The target is a tail assembly chaperone from the Terrabacteria group: MLKKDIEIDGKLVPFRASATIPRLYRAQFKRDIFKDLLKLERSIQSNDEESSELPIDDLEMFENVAYIMAKHADPKQPGTPEDWLDQFDTFSIYSILPQILDLWNLNTYTESESKKKQDQAAGK

The starting design is a 76-residue minibinder: NNREFQRLIIIFLTFKFAKRVLREVKEKEKDVKIAIEKLKDFIKFLENMIKEYPSKKLENVLKEIKEELKEVEKLQ

Backbone model:
Amino acid sequence: MLKKDIEIDGKLVPFRASATIPRLYRAQFKRDIFKDLLKLERSIQSNDEESSELPIDDLEMFENVAYIMAKHADPKQPGTPEDWLDQFDTFSIYSILPQILDLWNLNTYTESESKKKQDQAAGK
Amino acid sequence: NNREFQRLIIIFLTFKFAKRVLREVKEKEKDVKIAIEKLKDFIKFLENMIKEYPSKKLENVLKEIKEELKEVEKLQ
Repeated sequence: MLKKDIEIDGKLVPFRASATIPRLYRAQFKRDIFKDLLKLERSIQSNDEESSELPIDDLEMFENVAYIMAKHADPKQPGTPEDWLDQFDTFSIYSILPQILDLWNLNTYTESESKKKQDQAAGK
Repeated sequence: NNREFQRLIIIFLTFKFAKRVLREVKEKEKDVKIAIEKLKDFIKFLENMIKEYPSKKLENVLKEIKEELKEVEKLQ
């Protein structure tokens, strides 16, 4: 599903994911979302809980993706992630993590390719 | 599979968020009553996340949060 209305703090907030998200992410943040996801994956696999391969905070990356999806669905949302996040309780934003990941659909593409390369390198 | 990777992302980011909440209470929250309320609310959030996404990492950080609550309650 490319669009979903999610209730946050009693407000119904629309989110939209589409093929334009990578371009919108790059335009707003000057970063490549696919490279960021790869680095996040490596950070998760390293078992170092305090270390990140991302040049930005891992939480900031999630916040930025959620913001881009909300702005894509509704252009009247604030012009910065900071102003957008100020509308919500901090816990509420992280409680919608599963719904944002489901909407994004990017994990299928990245995870499948990474697993194949790892298995081949291991001699299988 | 995609669901297992999504689960790992959820656990990892929830852990990072829990560490941020703990740091903010220790470094920025000077009102003891507000700090206690913030930690109690977060314990409820984290216990619910652990029900959905069981993880030793999340259980360990929940323990750290509960220990901080006890320390802050001594200041009351």

The site is largely helical. Binder helix 1 lays Ile9, Ile10, Phe12, Leu13 and Phe17 across a hydrophobic surface that includes target Leu40, Ile44, Leu59, Tyr94, Leu97 and Leu101. Binder Lys16 and Arg20 form salt bridges with target Asp58 and Glu63, while helix 2 meets target Phe91, Tyr94 and Ser95. All structures and binding effects here come from computation, not measurement. Each trial alters the parent, the best binder so far.

The first trial changes leucine 8 to alanine and glutamate 52 to aspartate, and is expected to enhance affinity. Position 8 only grazes target Ile44 before and after, and position 52 has no steady partner. Elsewhere, binder Gln6 gains contact with target Leu101, and binder Arg20 loses a hydrogen bond to target Tyr94. These contacts do not clearly explain the gain. Both substitutions enter the parent.

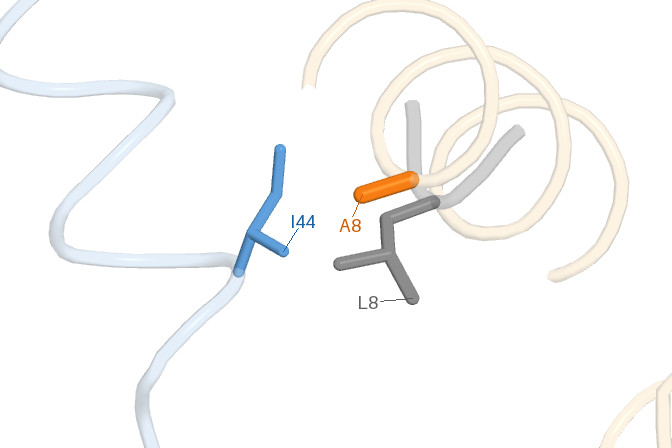
Leucine 8 to alanine beside target Ile44, with the old side chain gray, the new one orange and the target blue. Throughout, dashed lines are the polar contacts of just the one model drawn; the text follows the consensus of the predictions, so the two can differ.

Changing alanine 8 to phenylalanine and phenylalanine 17 to tyrosine is predicted to be very damaging. Position 8 remains marginal. Tyr17 keeps the ring's contacts with target Leu59, Thr90, Phe91 and Tyr94 and adds a hydrogen bond to the Thr90 backbone. Burying a hydroxyl may cost more than that bond repays, but either substitution could be responsible. The parent stays.

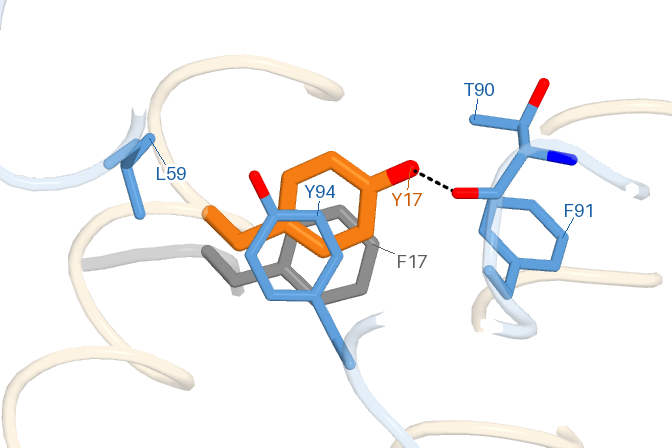
Phenylalanine 17 to tyrosine among target Leu59, Thr90, Phe91 and Tyr94.

With glutamine 6 to arginine and lysine 38 to leucine, the variant comes out far behind in the prediction. In the parent, Gln6 touches target Leu101 and hydrogen-bonds to target Asn105, while Lys38 brushes target Phe91. The variant cannot be placed reliably, so its contacts offer no explanation.

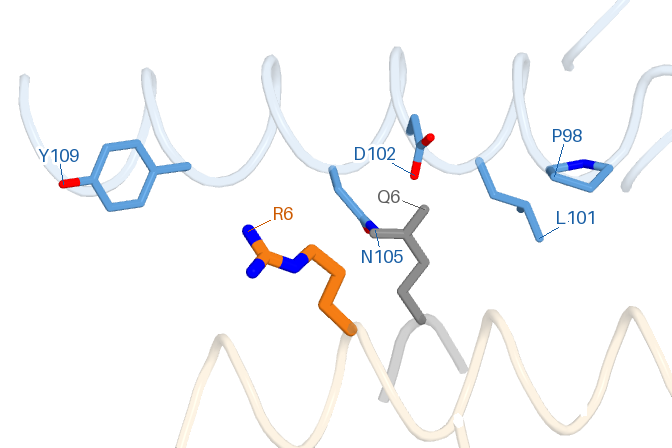
Glutamine 6 to arginine near target Leu101, Asp102 and Asn105.

Leucine 13 to phenylalanine, paired with phenylalanine 45 to lysine, is expected to reduce affinity sharply. Binder Leu13 normally nestles among target Asp58, Leu59, Phe62 and Leu97, and binder Phe45 covers target Tyr94 and Ser95. No dependable arrangement emerges for the variant. Crowding at 13 and loss of aromatic packing at 45 are both plausible causes.

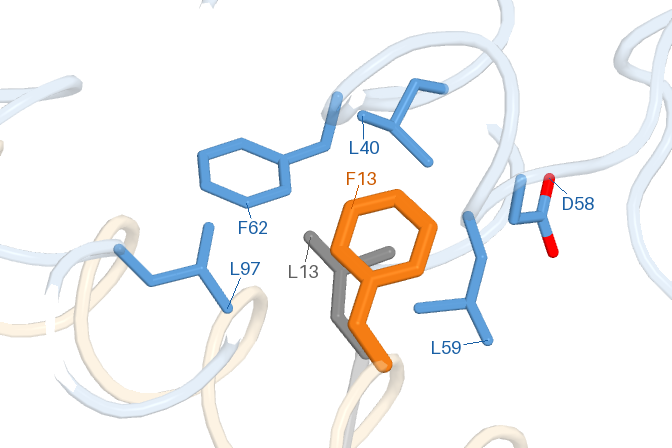
Leucine 13 to phenylalanine among target Asp58, Leu59, Phe62 and Leu97.

A variant carrying lysine 16 to histidine and phenylalanine 17 to glutamine is predicted to bind much more weakly. Shorter and mostly uncharged, His16 loses the salt bridge to target Asp58 and scarcely reaches target Leu59. Gln17 still meets target Leu59 and Tyr94 but gives up Thr90 and Phe91. Charge pairing and hydrophobic coverage fall together, so their effects cannot be separated.

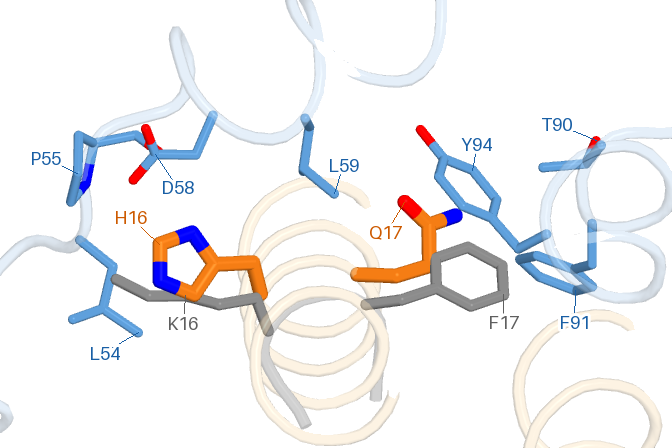
Lysine 16 to histidine and phenylalanine 17 to glutamine near target Asp58, Leu59, Phe91 and Tyr94.

The next trial, leucine 13 to proline with phenylalanine 15 to leucine, falls far behind in the prediction. It replaces both the side chain lodged against target Leu59 and Leu97 and the ring touching target Glu49, and yields no trustworthy complex. Proline lacks the backbone hydrogen-bond donor a helix needs, so it may disrupt helix 1.

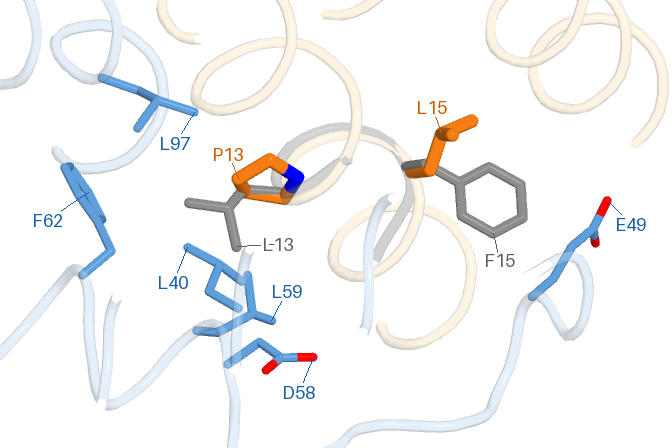
Leucine 13 to proline and phenylalanine 15 to leucine, overlaid on the parent's pose, near target Glu49, Leu59 and Leu97.

On its own, leucine 13 to tyrosine is expected to reduce affinity. Tyrosine keeps leucine's partners, reaches target Leu40 and hydrogen-bonds to the backbone of target Asp58. However, binder Phe17 loses contact with target Leu59. The larger ring may win its contacts at the expense of its neighbor one helical turn away.

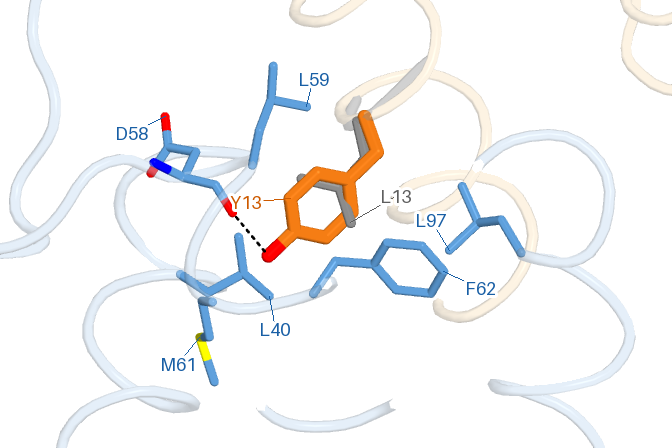
Leucine 13 to tyrosine among target Leu40, Asp58, Leu59 and Phe62.

Substituting phenylalanine 45 to leucine and lysine 57 to alanine is predicted to be damaging. Leu45 touches target Phe91 instead of Tyr94 and Ser95, and Ala57, in helix 3, nearly loses contact with target Glu49. Binder Val21 gains contact with target Phe91, apparently too little to offset what the shorter side chains leave uncovered.

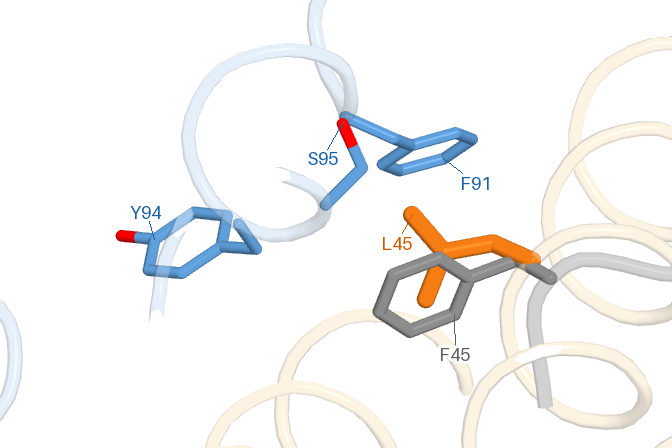
Phenylalanine 45 to leucine beside target Phe91, Tyr94 and Ser95.

After asparagine 2 to threonine and lysine 16 to leucine, the design is predicted to bind more weakly. Position 2 trades a faint contact with target Asn105 for packing against Tyr109. Leu16 meets target Pro55 and Leu59 but cannot pair with Asp58. Although binder Lys19 gains target Leu54, binder Ile9 and Phe17 lose target Ile44 and Leu59, respectively. As with histidine, the missing salt bridge probably contributes.

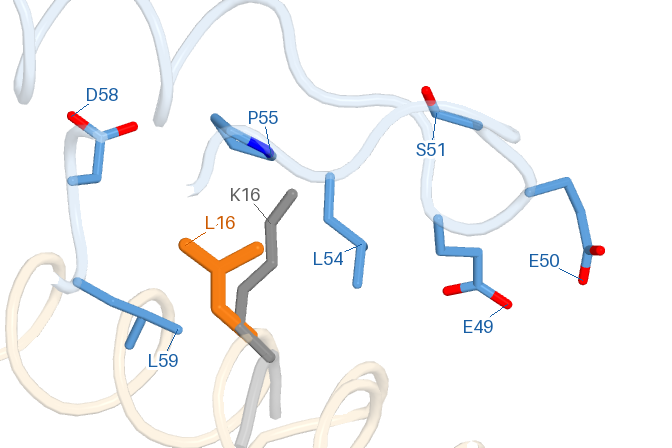
Lysine 16 to leucine near target Pro55, Asp58 and Leu59.

Isoleucine 9 to proline with isoleucine 10 to leucine is predicted to be severely damaging. Leu10 retains target Leu97, Pro98 and Leu101, but Pro9 loses target Leu40 and only skims Ile44 and Leu101. The binder shifts, separating its Phe5, Gln6 and Leu13 from target Glu41, Leu101 and Leu59, respectively. A proline-distorted helix could explain such widespread changes.

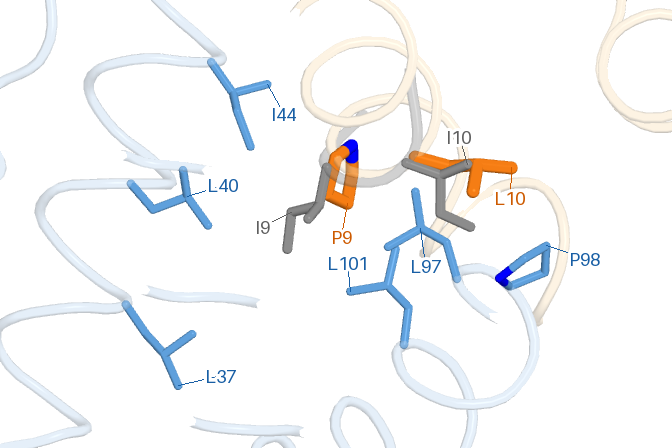
Isoleucine 9 to proline and isoleucine 10 to leucine near target Leu40, Ile44, Pro98 and Leu101.

The single substitution leucine 13 to glycine is expected to reduce affinity greatly. The binder's placement becomes uncertain. Glycine has no side chain to fill the space beside target Leu59, Phe62 and Leu97, and it destabilizes helices, so both packing and shape may suffer.

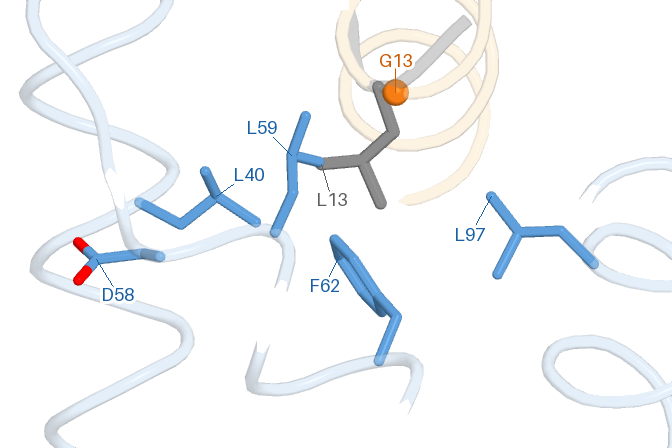
Leucine 13 to glycine among target Leu59, Phe62 and Leu97.

Isoleucine 10 to phenylalanine comes out far behind in the prediction. Both side chains contact target Leu97, Pro98 and Leu101, so the partners alone do not explain the loss. Perhaps the rigid ring is too bulky for this spot.

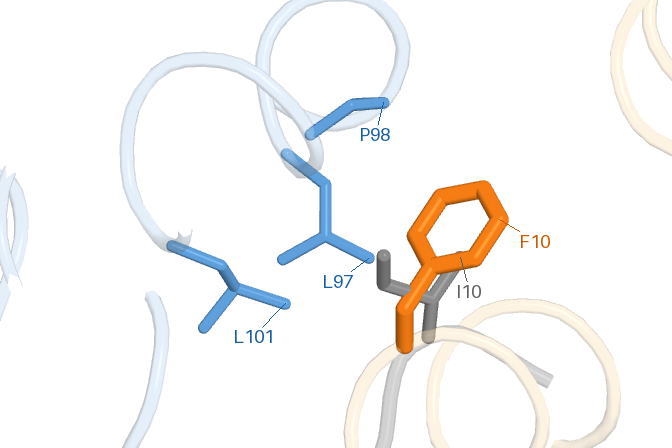
Isoleucine 10 to phenylalanine against target Leu97, Pro98 and Leu101.

Changing aspartate 41 to lysine is predicted to be advantageous. This helix 2 position keeps its contact with target Phe91 and gains a salt bridge to target Asp89, while binder Val21 and Lys38 also settle against Phe91. Replacing a negative charge with a positive one near an acidic residue probably supplies the benefit. This variant becomes the parent.

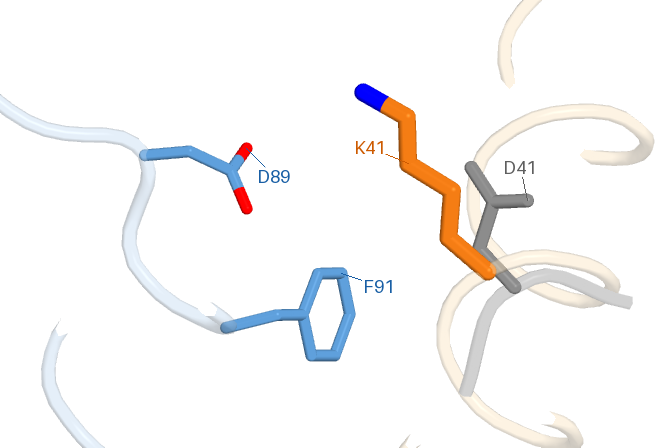
Aspartate 41 to lysine beside target Asp89 and Phe91.

With phenylalanine 5 to leucine and phenylalanine 42 to leucine, the design is predicted to bind more tightly. Position 5 still rests on target Glu41 and position 42 on target Phe91, though binder Lys38 loses its Phe91 contact. Smaller side chains may fit more comfortably, but the contacts do not show which substitution helps. Both are carried forward.

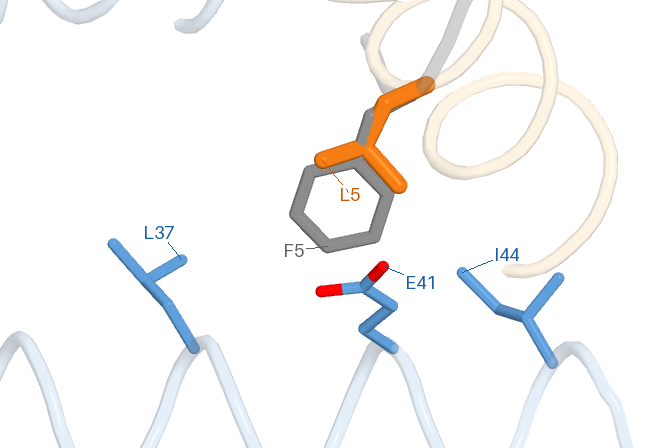
Phenylalanine 5 to leucine near target Leu37, Glu41 and Ile44.

Lysine 16 to phenylalanine, combined with leucine 42 to tyrosine, is expected to reduce affinity steeply. Phe16 meets target Asn47 and Pro55, abandoning Leu59 and the Asp58 salt bridge, while Tyr42 stays on target Phe91. Binder Asn2, Phe12 and Leu13 gain contacts, but binder Phe17 loses target Leu59. The result again suggests that lysine's charge matters, although Tyr42 may share the blame.

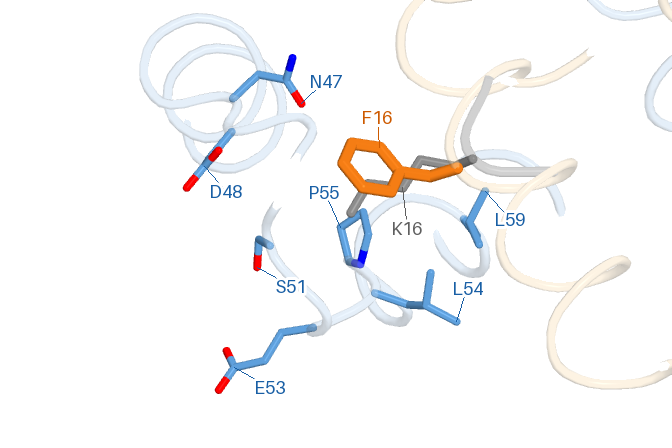
Lysine 16 to phenylalanine near target Asn47, Pro55 and Leu59.

Tried in the current parent, leucine 13 to tyrosine comes out behind in the prediction. It keeps target Asp58, Leu59 and Leu97, adds Leu40 and Phe62, and hydrogen-bonds to the Asp58 backbone. This time binder Phe17 loses nothing, so disturbing that neighbor cannot be the whole explanation. Tyrosine's bulk or buried hydroxyl may itself be costly.

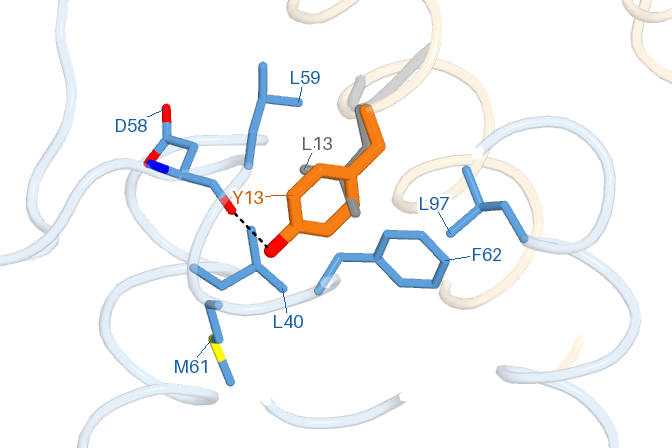
Leucine 13 to tyrosine among target Leu40, Asp58, Phe62 and Leu97.

The best design overall carries Leu5, Ala8, Lys41, Leu42 and Asp52, and is predicted to bind much more tightly than the start: NNRELQRAIIIFLTFKFAKRVLREVKEKEKDVKIAIEKLKKLIKFLENMIKDYPSKKLENVLKEIKEELKEVEKLQ

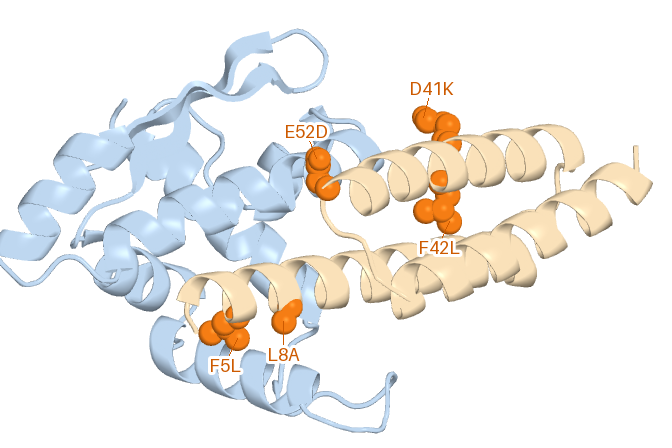
The final complex, with the target pale blue, the binder pale orange and side chains that differ from the start as orange spheres.

For this target, the predictions favor an unbroken helix 1 whose Ile9, Ile10, Phe12, Leu13 and Phe17 cover the hydrophobic surface. Single substitutions support medium-sized aliphatic side chains at binder positions 10 and 13. Paired trials suggest, less firmly, keeping phenylalanine at 17 and 45, with leucine sufficient at 5 and 42.

Around that core, the favored design matches the target's acidic residues with positive charges: binder Lys16, Arg20 and Lys41 pair with target Asp58, Glu63 and Asp89, though only Lys41 is tested alone. The predictions disfavor proline within helix 1, glycine at 13, aromatic rings at 10 or 13, and variants lacking Lys16. Extra contacts, even hydrogen bonds, do not guarantee better predicted affinity.